Client: My target is the tetratricopeptide repeat protein 5 OB fold domain-containing protein from Aegilops tauschii subsp. strangulata: PSPPQQIASPPRETMSREASGASVSSAPVPEPERQQGQGNQGEEAGWTPLEKVADKVEELYSLRDTFFPRDPSEKSASLRACADAALGVLDSLPPEQRKSPEERVIYEFLMGKILDVFPDYCKEAEEHLSKAVKLNPSLVDAWLCLGNCIWKKGNLASARNCFLLALSKVN

My starting nanobody, numbered sequentially rather than by an antibody scheme, is: QVQLQESGGGLVQAGGSLRLSCAASGSNISNSVMGWYRQAPGKQRELVAVIQGGGTVYADSVKGRFTISRDNAKNTVYLQMDSLRPEDTAVYYCNAQVIRRGVYNYWGQGTQVTVSS

Backbone model:
């Protein structure tokens, strides 16, 4: 059967471009986009803690998609370090910062998306992503991540259904 | 605020091709879920294609004929439409779904695609 409609991470077979032996990177961690430091410093006006985590998750996925060192274990280590940093920030949020319905959706989505960055199926990622889509069926990215997550465990029919629901849920 | 501007629609014969463009401004869309939607007369708006990072999803009715792509340097998303059929006639809208303090959807104005027999 065909892979998912290319919604997820690069298929494993595409990793062969790394095999050329070319070194990628001066930075095993990509340049942080703008700034780093604890909490983009409230100096990024309007940023909430969840928005800061969302930014870290985007950096994590950019790392996954653009960092191809000669030694594949460097990529795995960098992904784990970045994922652990993002999870640490989420684990440190006081419960009141995820009480609103919108914040709960974003919290569940981000937790699941971080956990889903790796090539192997993660049950905890599926649980979080499932909560996110239940709480907000219009969040297309959560359906896409859930479909990718389910694809990893071989349940292709359910993964396809997630992708179709992502197609139907935007209002 | 994100602003989206579609272009590239028009009239084309069945079997022909068109390329739609969606230029974004006001924010970098490279990390957003971007999508193309369409609405035919009398029908509800439907998603045609979505791109997030390097992943894409297509509606079954367009799979194999349409291709969504992104040029992050130009902050622009494209929809290449090949082998067009009369049932592809619709207004096509670009959408960006952005996560910030909530989940926000931004829409372009739409561009008309008309496919004649």
């Amino acid at each position: 059967p065909s892979p998912p409609q290319q919604i997820a991470s690069p298929p494993r077979e595409t990793m062969s471009r790394e095999a050329s032996g070319a070194s990628v990177s001066s930075a095993p961690v990509p340049e942080p986009e703008r700034q780093q430091g604890q909490g983009n410093q409230g100096e990024e006006a309007g940023w909430t803690p969840l928005e800061k985590v969302a930014d870290k998750v985007e950096e994590l996925y950019s790392l996954r998609d653009t960092f191809f060192p000669r030694d594949p274990s460097e990529k795995s280590a960098s992904l784990r370090a970045c994922a652990d940093a993002a999870l640490g920030v989420l684990d440190s949020l006081p419960p009141e910062q995820r009480k609103s319905p919108e914040e709960r959706v974003i919290y569940e989505f981000l937790m699941g998306k971080i956990l889903d960055v790796f090539p192997d199926y993660c049950k905890e990622a599926e649980e979080h992503l499932s909560k996110a889509v239940k709480l907000n069926p219009s969040l297309v990215d959560a359906w896409l991540c859930l479909g990718n997550c389910i694809w990893k465990k071989g349940n292709l029919a359910s993964a396809r259904n997630c992708f179709l629901l992502a197609l139907s849920k935007v209002n | 605020q994100v602003q989206l501007q579609e272009s590239g629609g028009g009239l084309v014969q069945a079997g022909g091709s068109l390329r739609l463009s969606c230029a974004a401004s006001g924010s970098n869309i490279s990390n957003s879920v971007m999508g193309w939607y369409r609405q035919a007369p009398g029908k509800q708006r439907e998603l045609v294609a979505v791109i997030q990072g390097g992943g894409t999803v297509y509606a079954d009715s367009v799979k194999g004929r349409f291709t969504i792509s992104r040029d992050n340097a130009k902050n622009t998303v494209y929809l290449q439409m090949d082998s067009l059929r009369p049932e592809d006639t619709a207004v096509y809208y670009c959408n960006a779904q952005v996560i910030r303090r909530g989940v926000y959807n931004y829409w372009g104005q739409g561009t008309q695609v008309t496919v004649s027999s």

How does it sit?

Consultant: Every structure and outcome here is computed, with no laboratory measurement. The binder's CDR3 lays I99 against target I106, F109 and L139, with R100 and R101 beside target E51. In CDR2, Q52 hydrogen-bonds to target D141, and V57 rests on target F163 and L167. CDR1 and the framework add further contacts.

Client: Does G55L make the nanobody bind better?

Consultant: Yes, predicted binding rises sharply. Glycine at this CDR2 position only grazes the target's N-terminal stretch, whereas leucine lies against target L144 and F163, probably burying exposed hydrophobic surface. The pose shifts, and binder Q52 and Q97 gain hydrogen bonds to the target's D141 backbone. This becomes the working design.

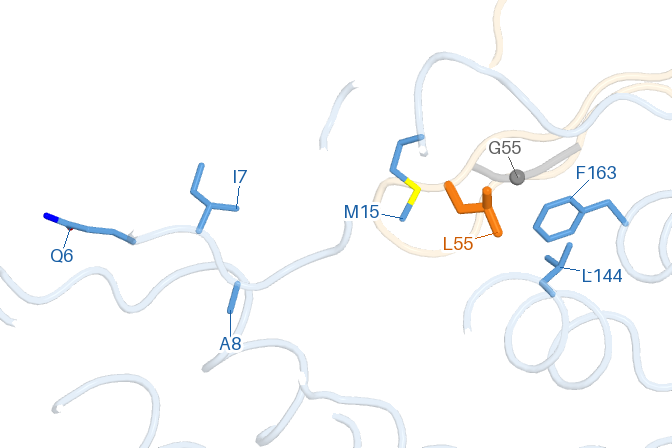
G55L near target L144 and F163, with the old side chain gray, the new one orange and target residues blue. In every panel, a dashed line is a polar contact in that particular model; the description keeps to bonds found in a majority of the models.

Client: I'm considering ordering Q52S/V103F. Is it better or worse than the working design?

Consultant: Worse; predicted binding drops. The shorter S52 keeps a hydrogen bond to target D141 but loses glutamine's reach to that residue's backbone and to L144. In CDR3, F103 adds contact with target V105 and I106 but loses the backbone hydrogen bond to target E102. Either substitution could be responsible, and neither stays.

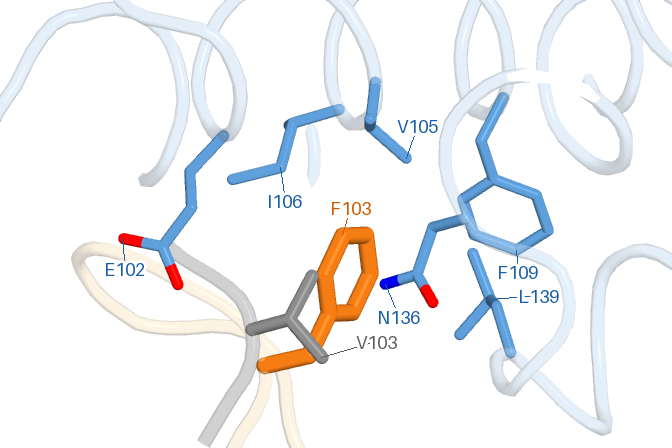
V103F with target E102, V105, I106 and L139.

Client: Does G54S/A59L compromise recognition?

Consultant: No, modelled recognition improves, so both stay. In CDR2, S54 brushes target S9 where glycine had no steady partner, and L59, like alanine, hardly reaches target L167. Those contacts explain little. The benefit may come from the shifted pose, in which binder Q52 hydrogen-bonds to target N148 and framework L47 meets target V170.

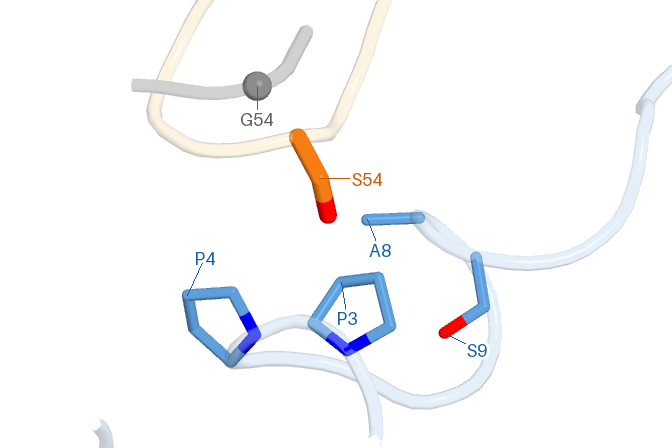
G54S near target A8 and S9.

Client: Could R101E boost binding?

Consultant: No, it is predicted to reduce binding severely. The binder's arginine forms a salt bridge with target E51, while the glutamate variant finds no reliable placement. Like charges probably repel here. We keep arginine.

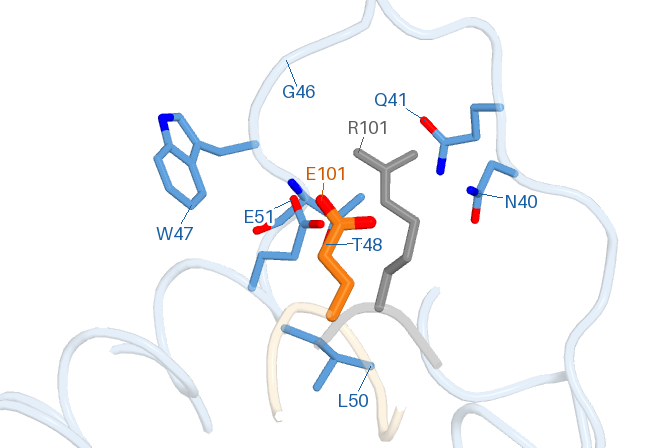
R101E laid onto the earlier design's pose, near target T48 and E51.

Client: Does R101T bind less well than the working design?

Consultant: No, about as well in the prediction. Threonine gives up the salt bridge and sits against target L50 and E51 in a different pose. This suggests that avoiding negative charge matters more here than supplying positive charge. The working design is unchanged.

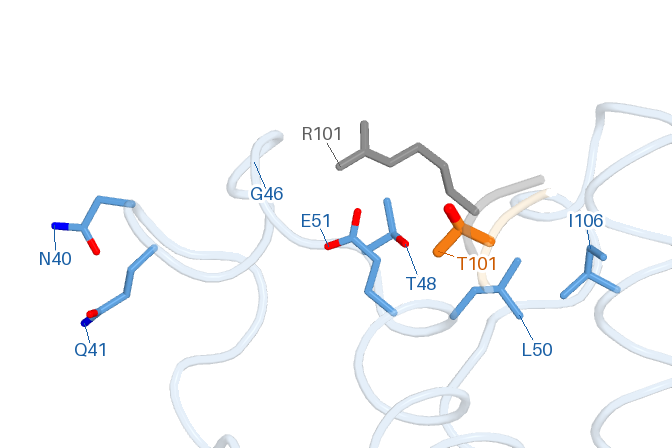
R101T beside target L50 and E51.

Client: Suppose I say L55H would impair recognition. True?

Consultant: True, predicted recognition is badly impaired. Leucine covers target L144 and F163, but histidine only skims L144, and the binder sits differently. A polar ring seems a poor match for this greasy patch, so leucine stays.

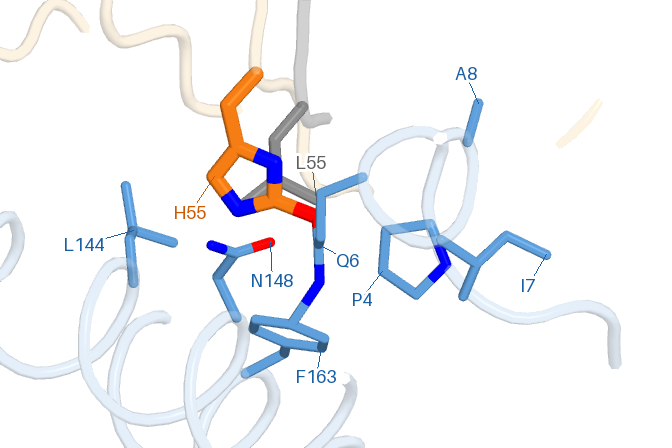
L55H with target L144, N148 and F163.

Client: Does S54G/L55F make it bind better?

Consultant: No, computed binding is far worse. Position 54 makes only glancing contact either way. Phenylalanine still reaches target L144 and F163 and adds M15, but the binder's Q52 bond to target N148 and R100 salt bridge to target D55 disappear. The ring may push the binder aside, though losing serine could contribute. We take neither.

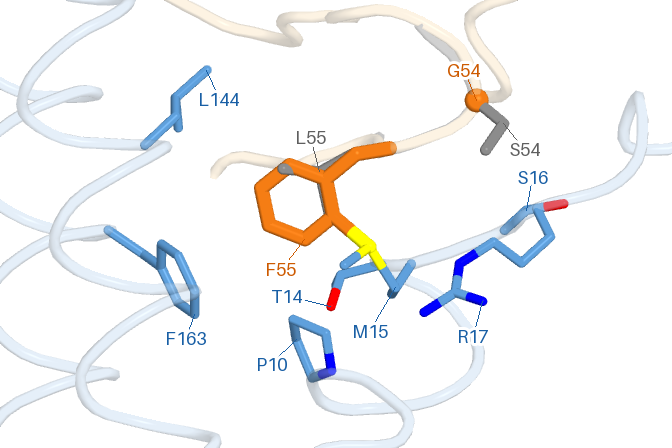
S54G/L55F near target M15, L144 and F163, with the old binder laid onto the new pose.

Client: Would R101K/G102K be a better or worse one to order?

Consultant: Better; predicted binding improves, and both join the working design. Binder K101 stays against target E51, without arginine's salt bridge. Binder K102 leans on target E102, which glycine scarcely reached. Two lysines plausibly suit this acidic surface, but their contributions can't be separated.

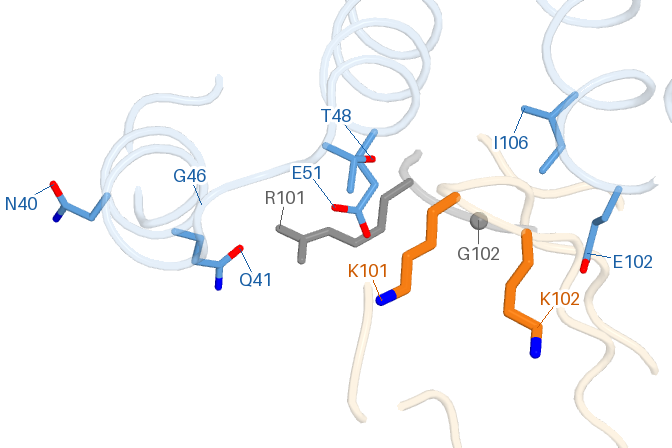
R101K/G102K with target E51, E102 and I106.

Client: Does S54N compromise recognition?

Consultant: No, modelled recognition is essentially unaffected. Serine brushes target P10 through E13, and asparagine brushes I7 and M15. Neither grips this probably flexible stretch, and we keep serine.

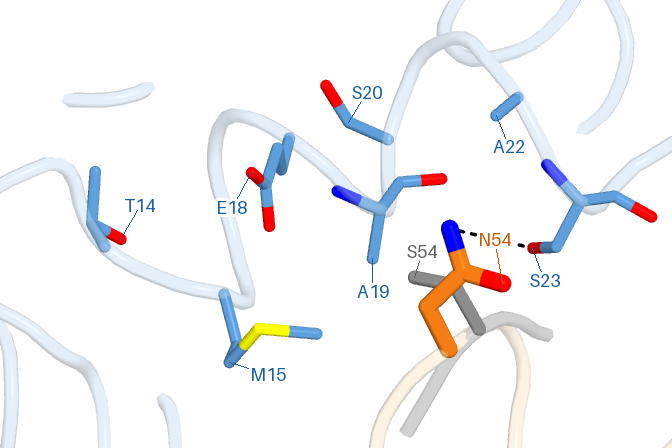
S54N near target T14, M15 and E18.

Client: Could I51P/L55I strengthen binding?

Consultant: No, expected binding falls steeply, so both are dropped. Binder position 51 has no lasting target contact before or after. Isoleucine still meets target L144 and F163 and adds N148, but loses leucine's backbone hydrogen bond to target P11. Binder Q52 also loses its bonds to target N148 and the D141 backbone. Proline may distort the strand leading into CDR2, or isoleucine's branching may fit poorly.

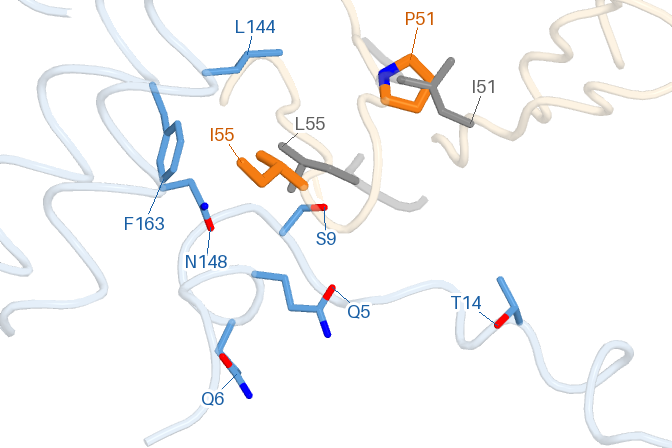
I51P/L55I with target L144, N148 and F163.

Client: Does the G53N variant bind less well?

Consultant: No, it is predicted to bind about equally. This CDR2 glycine has no consistent partner, and asparagine only grazes target R64 and D65, apparently too lightly to matter. Glycine stays.

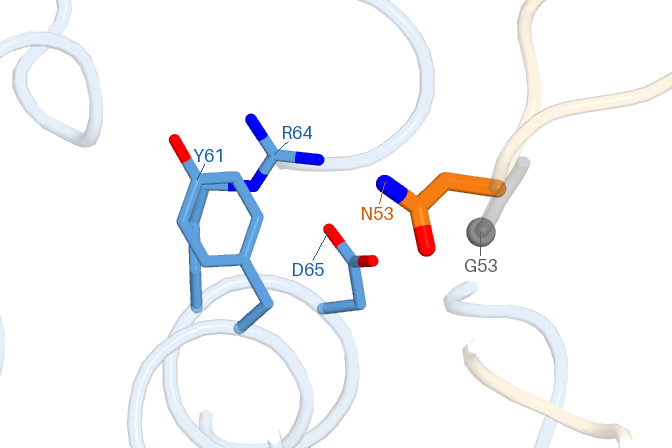
G53N near target Y61, R64 and D65.

Client: N31T/K102F would impair recognition: true or false?

Consultant: False; predicted recognition holds steady. In CDR1, threonine loosens asparagine's contact with target E58. Binder F102 keeps contact with target E102 and adds R34, so positive charge seems optional there, although the two substitutions could offset each other. Neither is adopted.

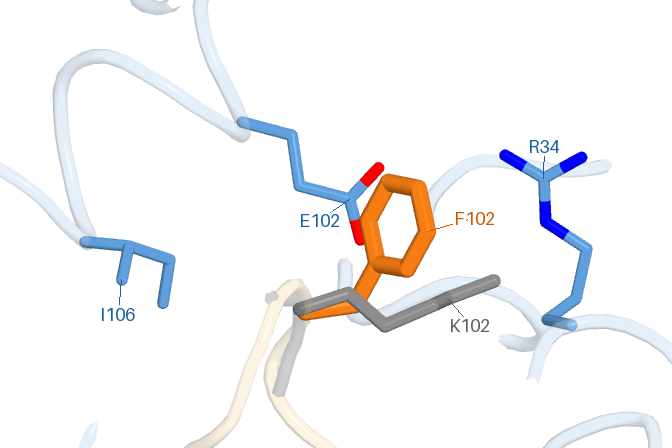
K102F with target R34, E102 and I106, the old binder laid onto the new pose.

Client: Does L55Y improve binding?

Consultant: No, predicted binding is much weaker. Tyrosine keeps target F163 but loses L144 and the backbone bond to P11, while binder Q52 loses its bonds to target N148 and the D141 backbone. The ring seems too bulky to sit as leucine does, so leucine remains.

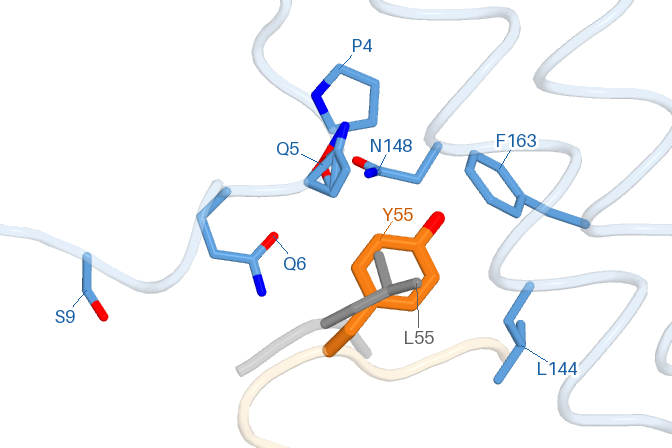
L55Y with target L144, N148 and F163.

Client: If I order N31Y/Y58T, is that better or worse?

Consultant: Neither; computed binding is about the same. Binder Y31 keeps the contact with target E58 and adds a hydrogen bond to S62, while binder position 58 hardly reaches target L167 with either side chain. An exposed hydrogen bond may gain little over bonding to water. The working design stands.

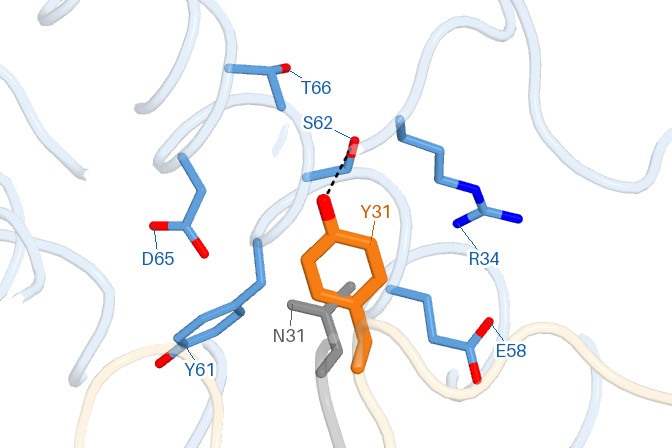
N31Y with target E58, Y61 and S62.

Client: Does V33F/I99L compromise recognition?

Consultant: Yes, modelled recognition suffers greatly. In CDR1, F33 keeps valine's contact with target D141, adding V140 and a backbone hydrogen bond. L99 retains target I106 and F109 but lets go of L139 and D141. Binder Q52 loses its bond to target N148, and Q97 its bond to the D141 backbone. Crowding by phenylalanine or leucine's altered shape could explain this. Both are discarded.

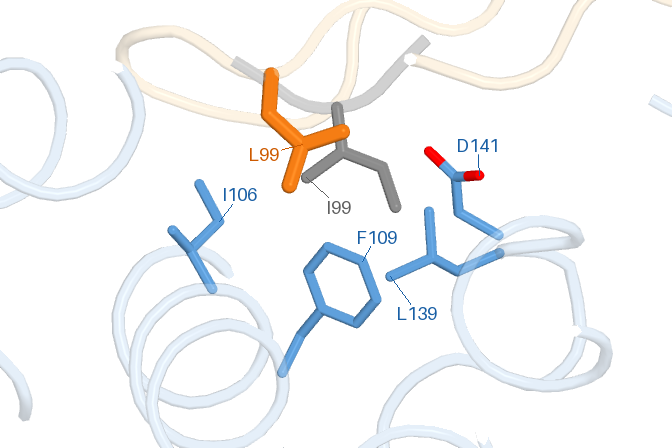
I99L with target I106, F109, L139 and D141.

Client: Which design comes out best overall?

Consultant: The one carrying G54S/G55L/A59L/R101K/G102K, predicted to bind far better than the start, with a confidently modelled interface: QVQLQESGGGLVQAGGSLRLSCAASGSNISNSVMGWYRQAPGKQRELVAVIQGSLTVYLDSVKGRFTISRDNAKNTVYLQMDSLRPEDTAVYYCNAQVIRKKVYNYWGQGTQVTVSS

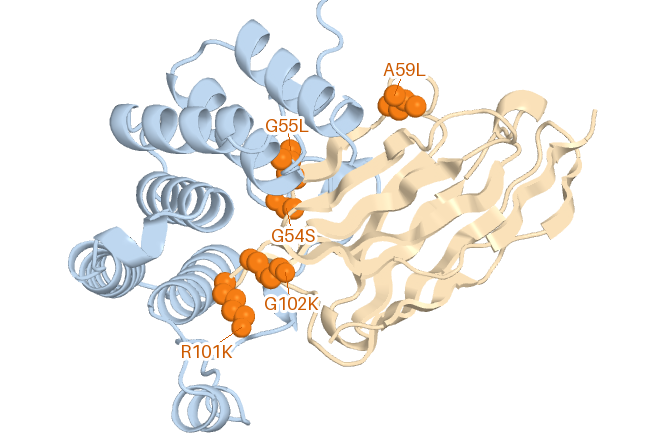
The final complex, target pale blue and binder pale orange, with side chains that differ from the start as orange spheres.

Client: So what does this target want from a binder?

Consultant: The predictions favor leucine at binder position 55, covering target L144 and F163, with V57 alongside on F163 and L167. They favor keeping the binder's Q52 hydrogen-bonded to target D141 and N148, Q97 bonded to the target's V140 and D141 backbone, and I99 on the hydrophobic patch of I106, F109 and L139. Facing the target's acidic E51, D55, E58 and E102, they favor basic residues at binder positions 100 to 102, though neutral ones can be tolerated at 101 and 102. Binder positions 31, 53 and 58 look more forgiving.

The predictions argue against glutamate at binder position 101, histidine or tyrosine at 55, and substitutions that add local contacts while pulling Q52 away from its partners.